# Shaping a minibinder for TfdS

A phenylalanine in a loop of TfdS, an HTH-type transcriptional regulator from Gammaproteobacteria, offers its ring to the first helix of a 65-residue minibinder. The binder's second helix and the loop after it meet neighbouring strands and helices. All structures and outcomes here are computed predictions, untested by experiment.

Target sequence: MDTDLLRTFCQLADDKNFRVASQHLYITQSALTKKIQRLEEQLKVSLFERGRHGAELTPMGKVLLPEAKRVLKGFESFQRLATFVAEGTSGHLNIGFGISSFHEAPNYIAKFKQDCPDVHVTLNDYPSHQLVEELQLGNLQLGFDRLSVDPPLKAIPLYSDRLAIAIHNEEMLNFDDLWASLSHYNYLGLSRDKNPTLNKHITNYLWEAKQRPAVFEEANDIVTALALVSARLGYTIIPASVARISQPHIRFIPLTGKHSVWEIGLLWNSEITDPVREAFIKKVVSK

Starting binder: SSEFLKDYRDNIEKLTDEELKDLIKWFRDVIRFYDENGPSFFTPEQIDVMREILRRMEEELRRRQ

In silico complex, binder last:
Amino acid sequence: MDTDLLRTFCQLADDKNFRVASQHLYITQSALTKKIQRLEEQLKVSLFERGRHGAELTPMGKVLLPEAKRVLKGFESFQRLATFVAEGTSGHLNIGFGISSFHEAPNYIAKFKQDCPDVHVTLNDYPSHQLVEELQLGNLQLGFDRLSVDPPLKAIPLYSDRLAIAIHNEEMLNFDDLWASLSHYNYLGLSRDKNPTLNKHITNYLWEAKQRPAVFEEANDIVTALALVSARLGYTIIPASVARISQPHIRFIPLTGKHSVWEIGLLWNSEITDPVREAFIKKVVSK
Amino acid sequence: SSEFLKDYRDNIEKLTDEELKDLIKWFRDVIRFYDENGPSFFTPEQIDVMREILRRMEEELRRRQ
Repeated sequence: MDTDLLRTFCQLADDKNFRVASQHLYITQSALTKKIQRLEEQLKVSLFERGRHGAELTPMGKVLLPEAKRVLKGFESFQRLATFVAEGTSGHLNIGFGISSFHEAPNYIAKFKQDCPDVHVTLNDYPSHQLVEELQLGNLQLGFDRLSVDPPLKAIPLYSDRLAIAIHNEEMLNFDDLWASLSHYNYLGLSRDKNPTLNKHITNYLWEAKQRPAVFEEANDIVTALALVSARLGYTIIPASVARISQPHIRFIPLTGKHSVWEIGLLWNSEITDPVREAFIKKVVSK
Repeated sequence: SSEFLKDYRDNIEKLTDEELKDLIKWFRDVIRFYDENGPSFFTPEQIDVMREILRRMEEELRRRQ
């Protein structure tokens, strides 16, 4: 069994369509079918349902897919190591970040690329829970995210962020009793489905502060929440770092107390060996 | 005309000792990170506002002792 067959399996499972997967793999549909059949013969299991229109995983295929992806990522990690040993300064890093590192992550990458210009870096934003999952699966080599992580993930601290009220600057507030003042305005929440980690953090803060504002409306993302605040539809609770990308008429009031602060760090999966990642970490640490 | 942190800037004397200590620690950490690494999630102008507020918070906490 070779990695080409595993790659073919993973690609077809992701695309769910023989024609699309064959195009992504630069092979014919008949060649794709033969590779899948060969893998199924070697494993003595059926991976895809015999279907007319799509590629649906069997129950056995669903069990095997996560492990096939893990093996393939391990092989790719070995190839990256061999390239780094041979060449010293080339390779690829997939890096995740979140709203609290919107400015910092690109800056660290720019600094790293001054020393390692031949390393290709892909940078994408993730909700914290997805970022952690992608690191665990080996799909990301590095992440800029909340420092609270479990093995096998490791982290180094970089800076901290804090919850803040975002409200239109023309709204009247009595700072001596902020929450009483806010009770006169609509609370604009963040979608629990799209932002489960941040939503839970805000909920924990509010519970500790003994505040239970009714959610007037939910926004799917922070940019949408800020647009609603700018239109004077209410206030929201978001990271203070968002002030950098905010609109001109929004003011921010950092919150204090228990659950108001968290650390942001650089995260990686310690069970995966990646010398290009190690070079990035050393650049961040050596500052 | 920055509205950044104006509520704290205008109300430092109303903060409790614990609120002052919490904010002072955070402002110090943010400013230190900016000084060591260059521009971060706050703009240079926002950092200047934070430096002024920090100075005043430290002075206020000192006056209470």

Each step mutates the parent sequence, meaning the best design so far, and is compared with it. Residues numbered up to 65 are the binder's, and those above 100 are the target's.

## The N-terminal loop and helix 2

Step 1. Do Glu3→Ile and Glu19→Phe improve complementarity with the target?

Result: No, predicted binding worsens greatly, and both are dropped. In the parent, Glu3 rests against target Asn169 and Glu19, in helix 2, grazes Thr256. The variant cannot be placed reliably on the target, and these modest contacts do not explain so large a loss.

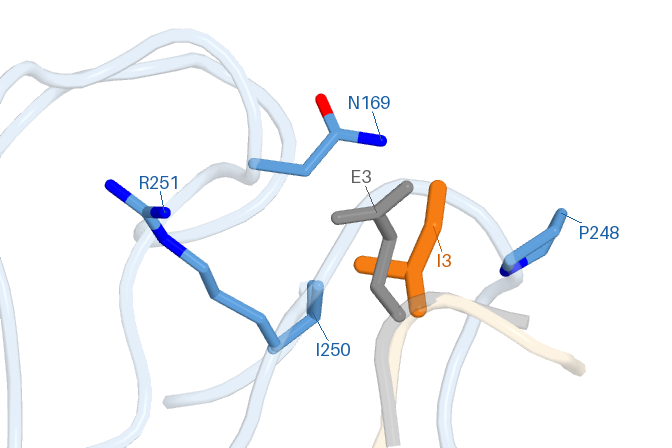
Glu3→Ile, with the old side chain in gray, the new one in orange, and target residues including Asn169 and Arg251 in blue. Here and below, any dashes link polar atoms that lie close in one sampled model; a bond that most other predictions lack is treated as absent in the text.

Step 2. Say we engineer Arg9→Met and Phe33→His into the binder. Gain, loss, or no real change?

Result: No real change is predicted, so the parent stays. Position 9, in helix 1, has no lasting target contact either way. Phe33, in helix 2, lies against target Glu104, Tyr108, Leu158 and Tyr159. Histidine keeps only the tyrosines but hydrogen-bonds to Tyr108, perhaps offsetting the lost packing.

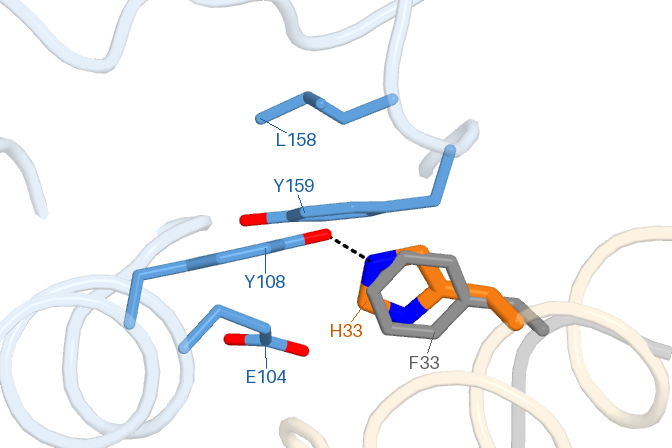
Phe33→His beside target Glu104, Tyr108, Leu158 and Tyr159.

Step 3. If you try Asp22→Glu and Phe33→Asp, what outcome do you anticipate?

Result: Essentially no change in modelled binding, and neither is kept. In helix 2, Glu22 preserves the aspartate's salt bridge to target Arg162, its contact with Thr256 and its hydrogen bond to the Gly257 backbone. Asp33 makes no stable contact, which suggests that the ring's packing is dispensable.

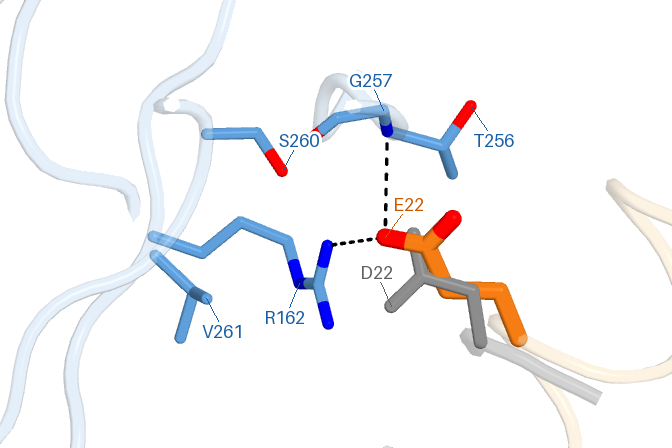
Asp22→Glu near target Arg162, Thr256 and Gly257.

Step 4. Is the combination of Leu5→Arg, Asp7→Tyr, Trp26→Glu and Glu36→Trp harmful or helpful?

Result: Very harmful, by prediction. No dependable bound arrangement emerges, and the parent stands. There, Leu5 touches target Pro254, Asp7 pairs with Arg251, Glu36 brushes Lys287, and Trp26 lies against Arg162, Ala240 and Pro254. Replacing that broad ring in helix 2 with a smaller, charged group plausibly removes important packing, but any of the four mutations could contribute.

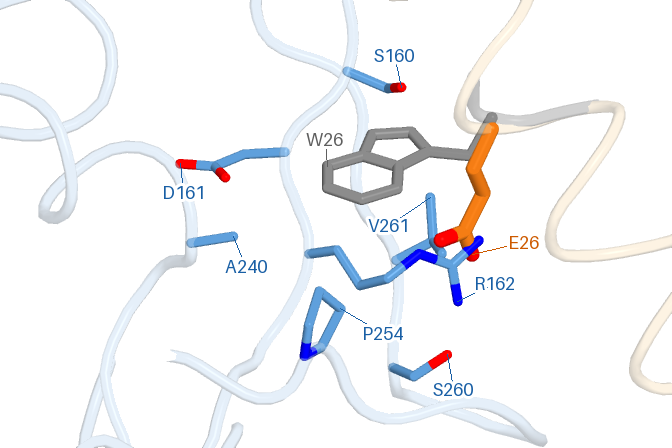
Trp26→Glu laid onto the parent's pose, near target Arg162, Ala240 and Pro254.

## Across helices 1 and 2

Step 5. Is the variant with Phe4→Trp, Asp7→Ile, Asn11→Tyr and Glu19→Gln a poorer binder than the parent sequence?

Result: Yes, it is predicted to be poorer, and it is set aside. Trp4 adds contact with target Phe252, Tyr11 reaches beyond Phe175 to Ile253 and Pro254, and Gln19 hydrogen-bonds to Thr256. However, Ile7 in helix 1 cannot form the salt bridge to Arg251, and binder Glu3 and Leu5 lose their packing. The added contacts apparently fail to repay these losses.

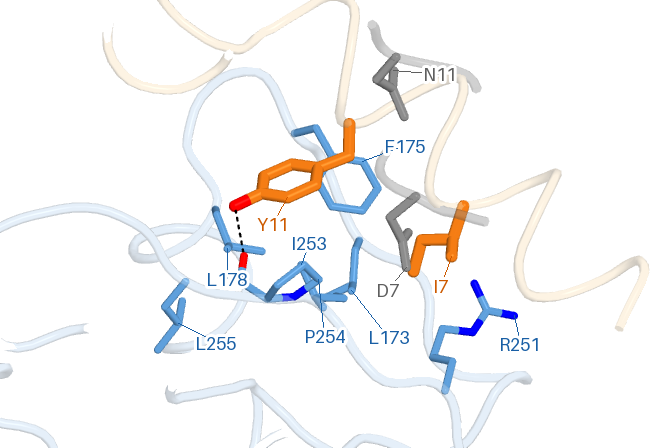
Asp7→Ile and Asn11→Tyr beside target Phe175, Arg251, Ile253 and Pro254.

Step 6. Is the variant with Glu3→Gly and Phe33→Asn going to bind the target worse?

Result: No, about equally in the model, and the parent is retained. Gly3 only skims target Asn169 and nearby residues, while Asn33 hardly reaches Leu158 and Tyr159. Both positions give up packing, so neither original side chain seems essential.

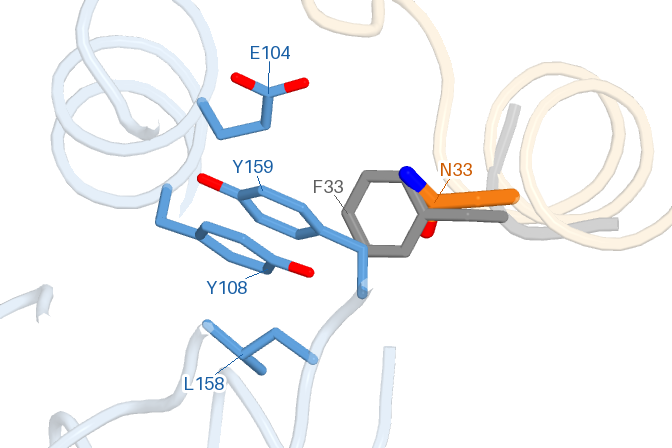
Phe33→Asn with target Glu104, Tyr108, Leu158 and Tyr159.

Step 7. Do Tyr8→Trp and Phe33→Ile improve the fit at the interface?

Result: No, computed binding worsens, so both are discarded. Trp8, in helix 1, keeps the tyrosine's contacts with target Phe175, Ile253 and Pro254, including a hydrogen bond to the Pro254 backbone, but binder Leu15 loses touch with Phe175. Ile33 retains only Tyr159. Since position 33 tolerates other replacements, the bulkier ring at 8 is a reasonable suspect, though it is not tested alone.

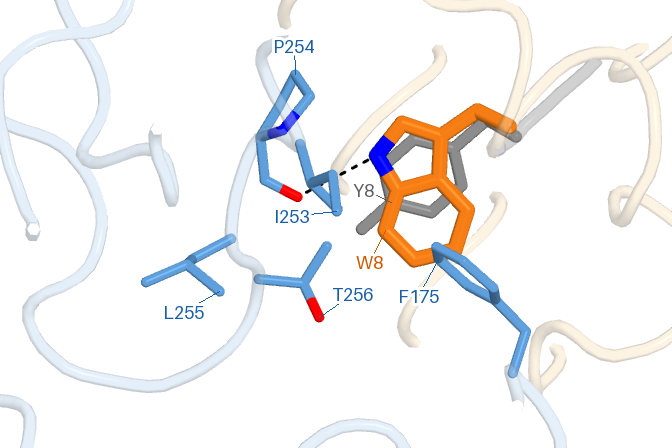
Tyr8→Trp beside target Phe175, Ile253 and Pro254.

Step 8. Say we introduce Asp22→Trp and Phe42→Leu. Gain, loss, or no real change?

Result: A large predicted loss, leaving the parent in place. The variant has no trustworthy bound structure. Tryptophan cannot replace Asp22's salt bridge to target Arg162, and leucine removes the ring that meets Ala240 and Ser241 from the loop after helix 2. Either change could be responsible.

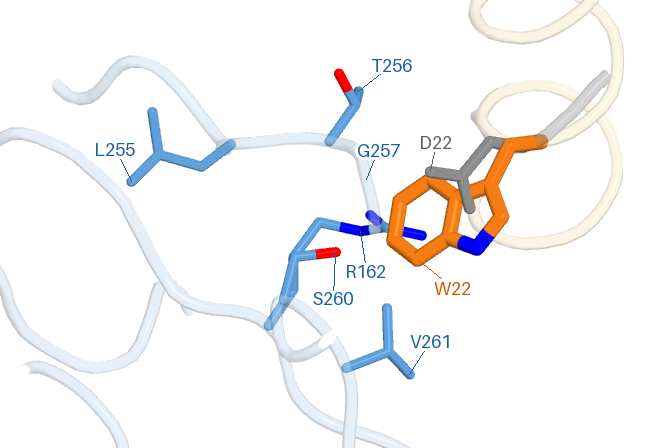
Asp22→Trp laid onto the parent's pose, near target Arg162, Thr256 and Gly257.

Step 9. What would you anticipate from Glu3→Leu, Lys6→Gln, Tyr8→Val and Trp26→Tyr together?

Result: A steep decline in predicted binding, and none is carried forward. The model cannot settle on a placement. Removing Lys6 should ease repulsion from target Arg251, but Tyr8 and Trp26, which both touch Pro254, shrink at once. Lost aromatic packing there is a plausible, unproven cause.

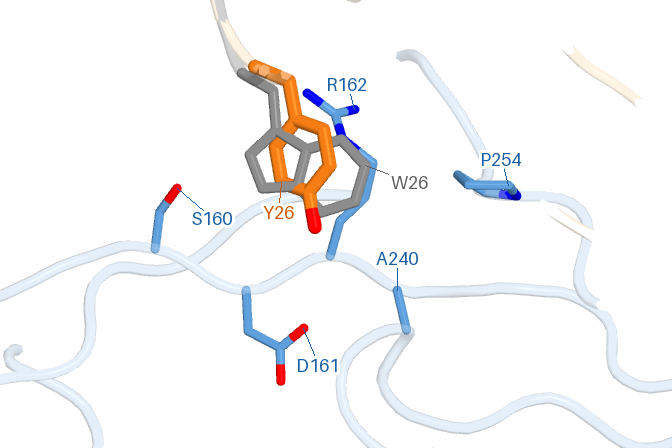
Trp26→Tyr laid onto the parent's pose, near target Arg162, Ala240 and Pro254.

## The end of helix 2 and the adjoining loop

Step 10. Is pairing Ser2→Asn with Asn37→Glu harmful or helpful?

Result: Helpful, according to the prediction, and both join the parent sequence. Position 2 makes no steady contact before or after. Asn37 only brushes target Tyr108 and Lys287, whereas Glu37 forms salt bridges with Lys111 and Lys287, plus a backbone hydrogen bond with Lys111. Binder Asp29 also gains hydrogen bonds to Ser160, while Glu3 and Phe4 lose packing. Matching an acid to the lysines likely explains the gain.

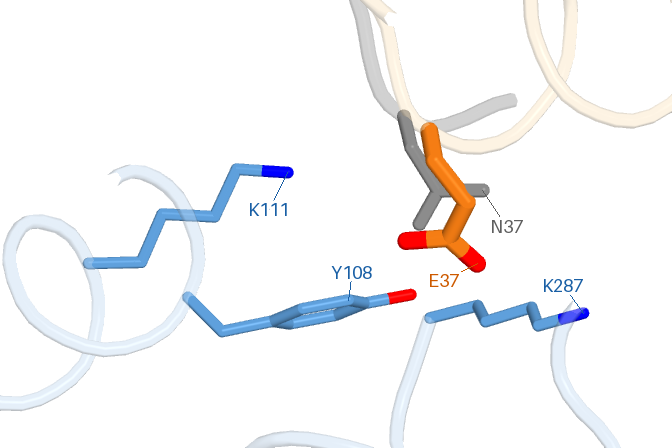
Asn37→Glu near target Tyr108, Lys111 and Lys287.

Step 11. Does adding Glu36→Ala and Phe41→His make a poorer binder than the parent sequence?

Result: No, an equivalent one is predicted, and neither is adopted. In the loop, His41 keeps the phenylalanine's contacts with target Glu104, Tyr159 and Ser241 and adds a hydrogen bond to Glu104. Ala36 gives up a salt bridge to Lys287, and binder Asp29 loses its bonds to Ser160. Gains and losses may cancel.

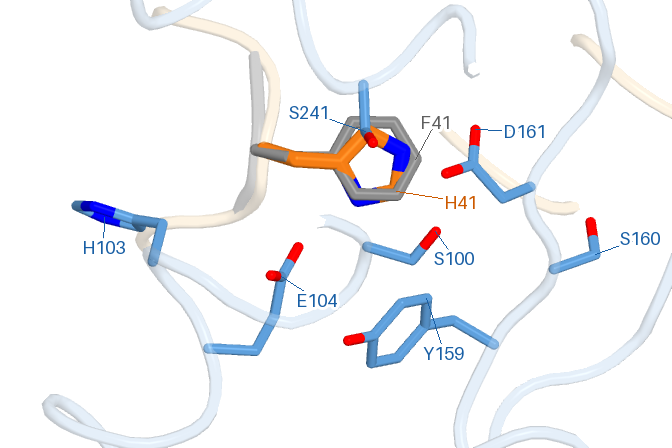
Phe41→His among target Glu104, Tyr159 and Ser241.

Step 12. Is the variant with Pro39→Ile and Ile53→Leu going to bind worse?

Result: No, it is expected to bind better, and it becomes the parent. Pro39, in the loop, offers just a backbone hydrogen bond with target Asn107. Ile39 instead nestles against Glu104, Asn107, Tyr108 and Lys111, although binder Glu37 loses its bridge to Lys287. Position 53, in helix 3, has no stable target contact, so fuller nonpolar packing along the target helix is the likelier cause.

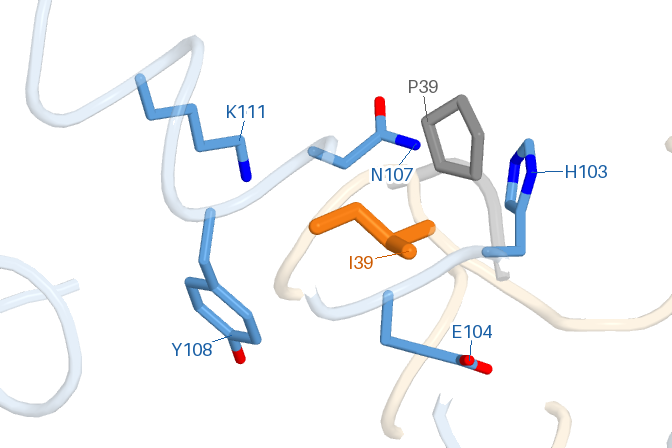
Pro39→Ile beside target Glu104, Asn107, Tyr108 and Lys111.

Step 13. Do Lys14→Asn and Ile39→Leu improve complementarity with the target?

Result: No, predicted binding is about the same, so Lys14 and Ile39 stay. In helix 1, Asn14 trades a salt bridge with target Asp176 for a hydrogen bond. Leu39 still meets Glu104, Asn107 and Tyr108 but misses Lys111. Either branched hydrophobic side chain seems to suit this spot.

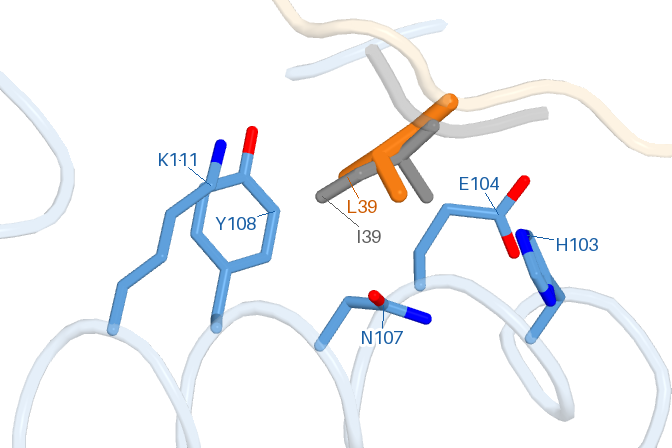
Ile39→Leu beside target Glu104, Asn107, Tyr108 and Lys111.

## Helix 2 and its surroundings

Step 14. Say we build in Leu5→Phe and Asp22→Tyr. Gain, loss, or no real change?

Result: A large loss in computed binding, and both are rejected. No reliable complex is found. In the parent, Leu5 touches target Pro254, while Asp22 engages Arg162, Thr256 and Gly257. As in step 8, an aromatic ring at 22 accompanies a severe drop, whereas glutamate is tolerated in step 3. This suggests a need for an acid, though each variant carries another mutation.

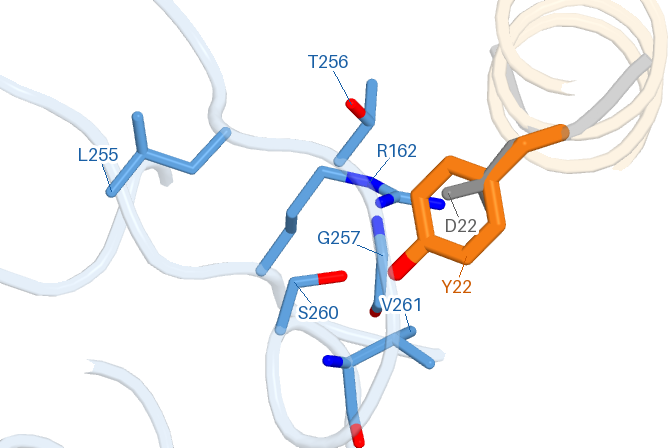
Asp22→Tyr laid onto the parent's pose, near target Arg162, Thr256 and Gly257.

Step 15. If you try Glu19→Asp, Lys21→Glu, Phe33→His and Met50→Ser, what do you anticipate?

Result: An improvement in predicted binding, and all four are kept. The shorter Asp19 sits against target Thr256 and hydrogen-bonds to it. His33 bonds to Tyr108, giving up Glu104 and Leu158. Binder Trp26 gains a hydrogen bond to the Ser160 backbone and Ser40 gains one with His103, while Phe42 loses one with Arg244. Positions 21 and 50 make no lasting target contact. His33 brings no clear gain in step 2, so no single mutation earns the credit.

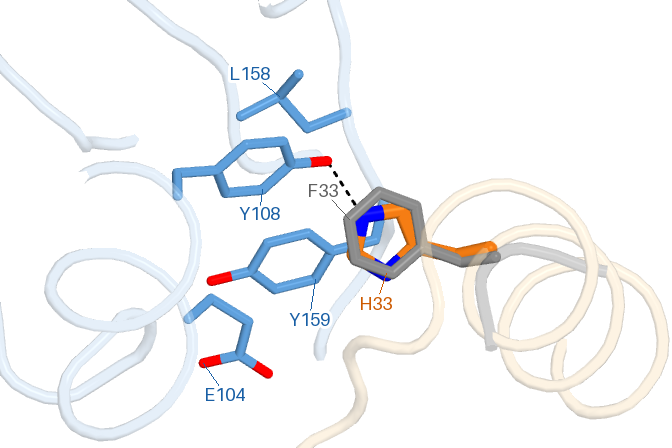
Phe33→His with target Glu104, Tyr108, Leu158 and Tyr159.

## The whole interface

The best design overall comes from step 15 and is predicted to bind far better than the start. It carries Ser2→Asn, Glu19→Asp, Lys21→Glu, Phe33→His, Asn37→Glu, Pro39→Ile, Met50→Ser and Ile53→Leu.

Final binder: SNEFLKDYRDNIEKLTDEDLEDLIKWFRDVIRHYDEEGISFFTPEQIDVSRELLRRMEEELRRRQ

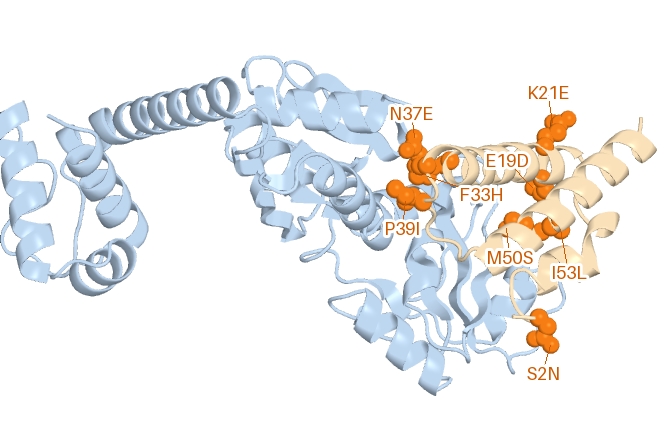
The final complex, with the target in pale blue, the binder in pale orange, and side chains that differ from the start as orange spheres.

The predictions favor a binder that keeps aromatic Tyr8 and Trp26 around target Pro254 and sets acids opposite the target's positive charges: Asp7 at Arg251, aspartate or glutamate at 22 facing Arg162, and Glu37 at Lys111. In the loop, they favor isoleucine or leucine at 39 and accept phenylalanine or histidine at 41. Asp19 and His33 supply hydrogen bonds to target Thr256 and Tyr108, although position 33 is permissive.

Because the mutations come in groups, the warnings are inferences. The predictions argue against putting a ring at 22, resizing Tyr8 or Trp26, and trading the acids at 7 and 19 for hydrophobic side chains.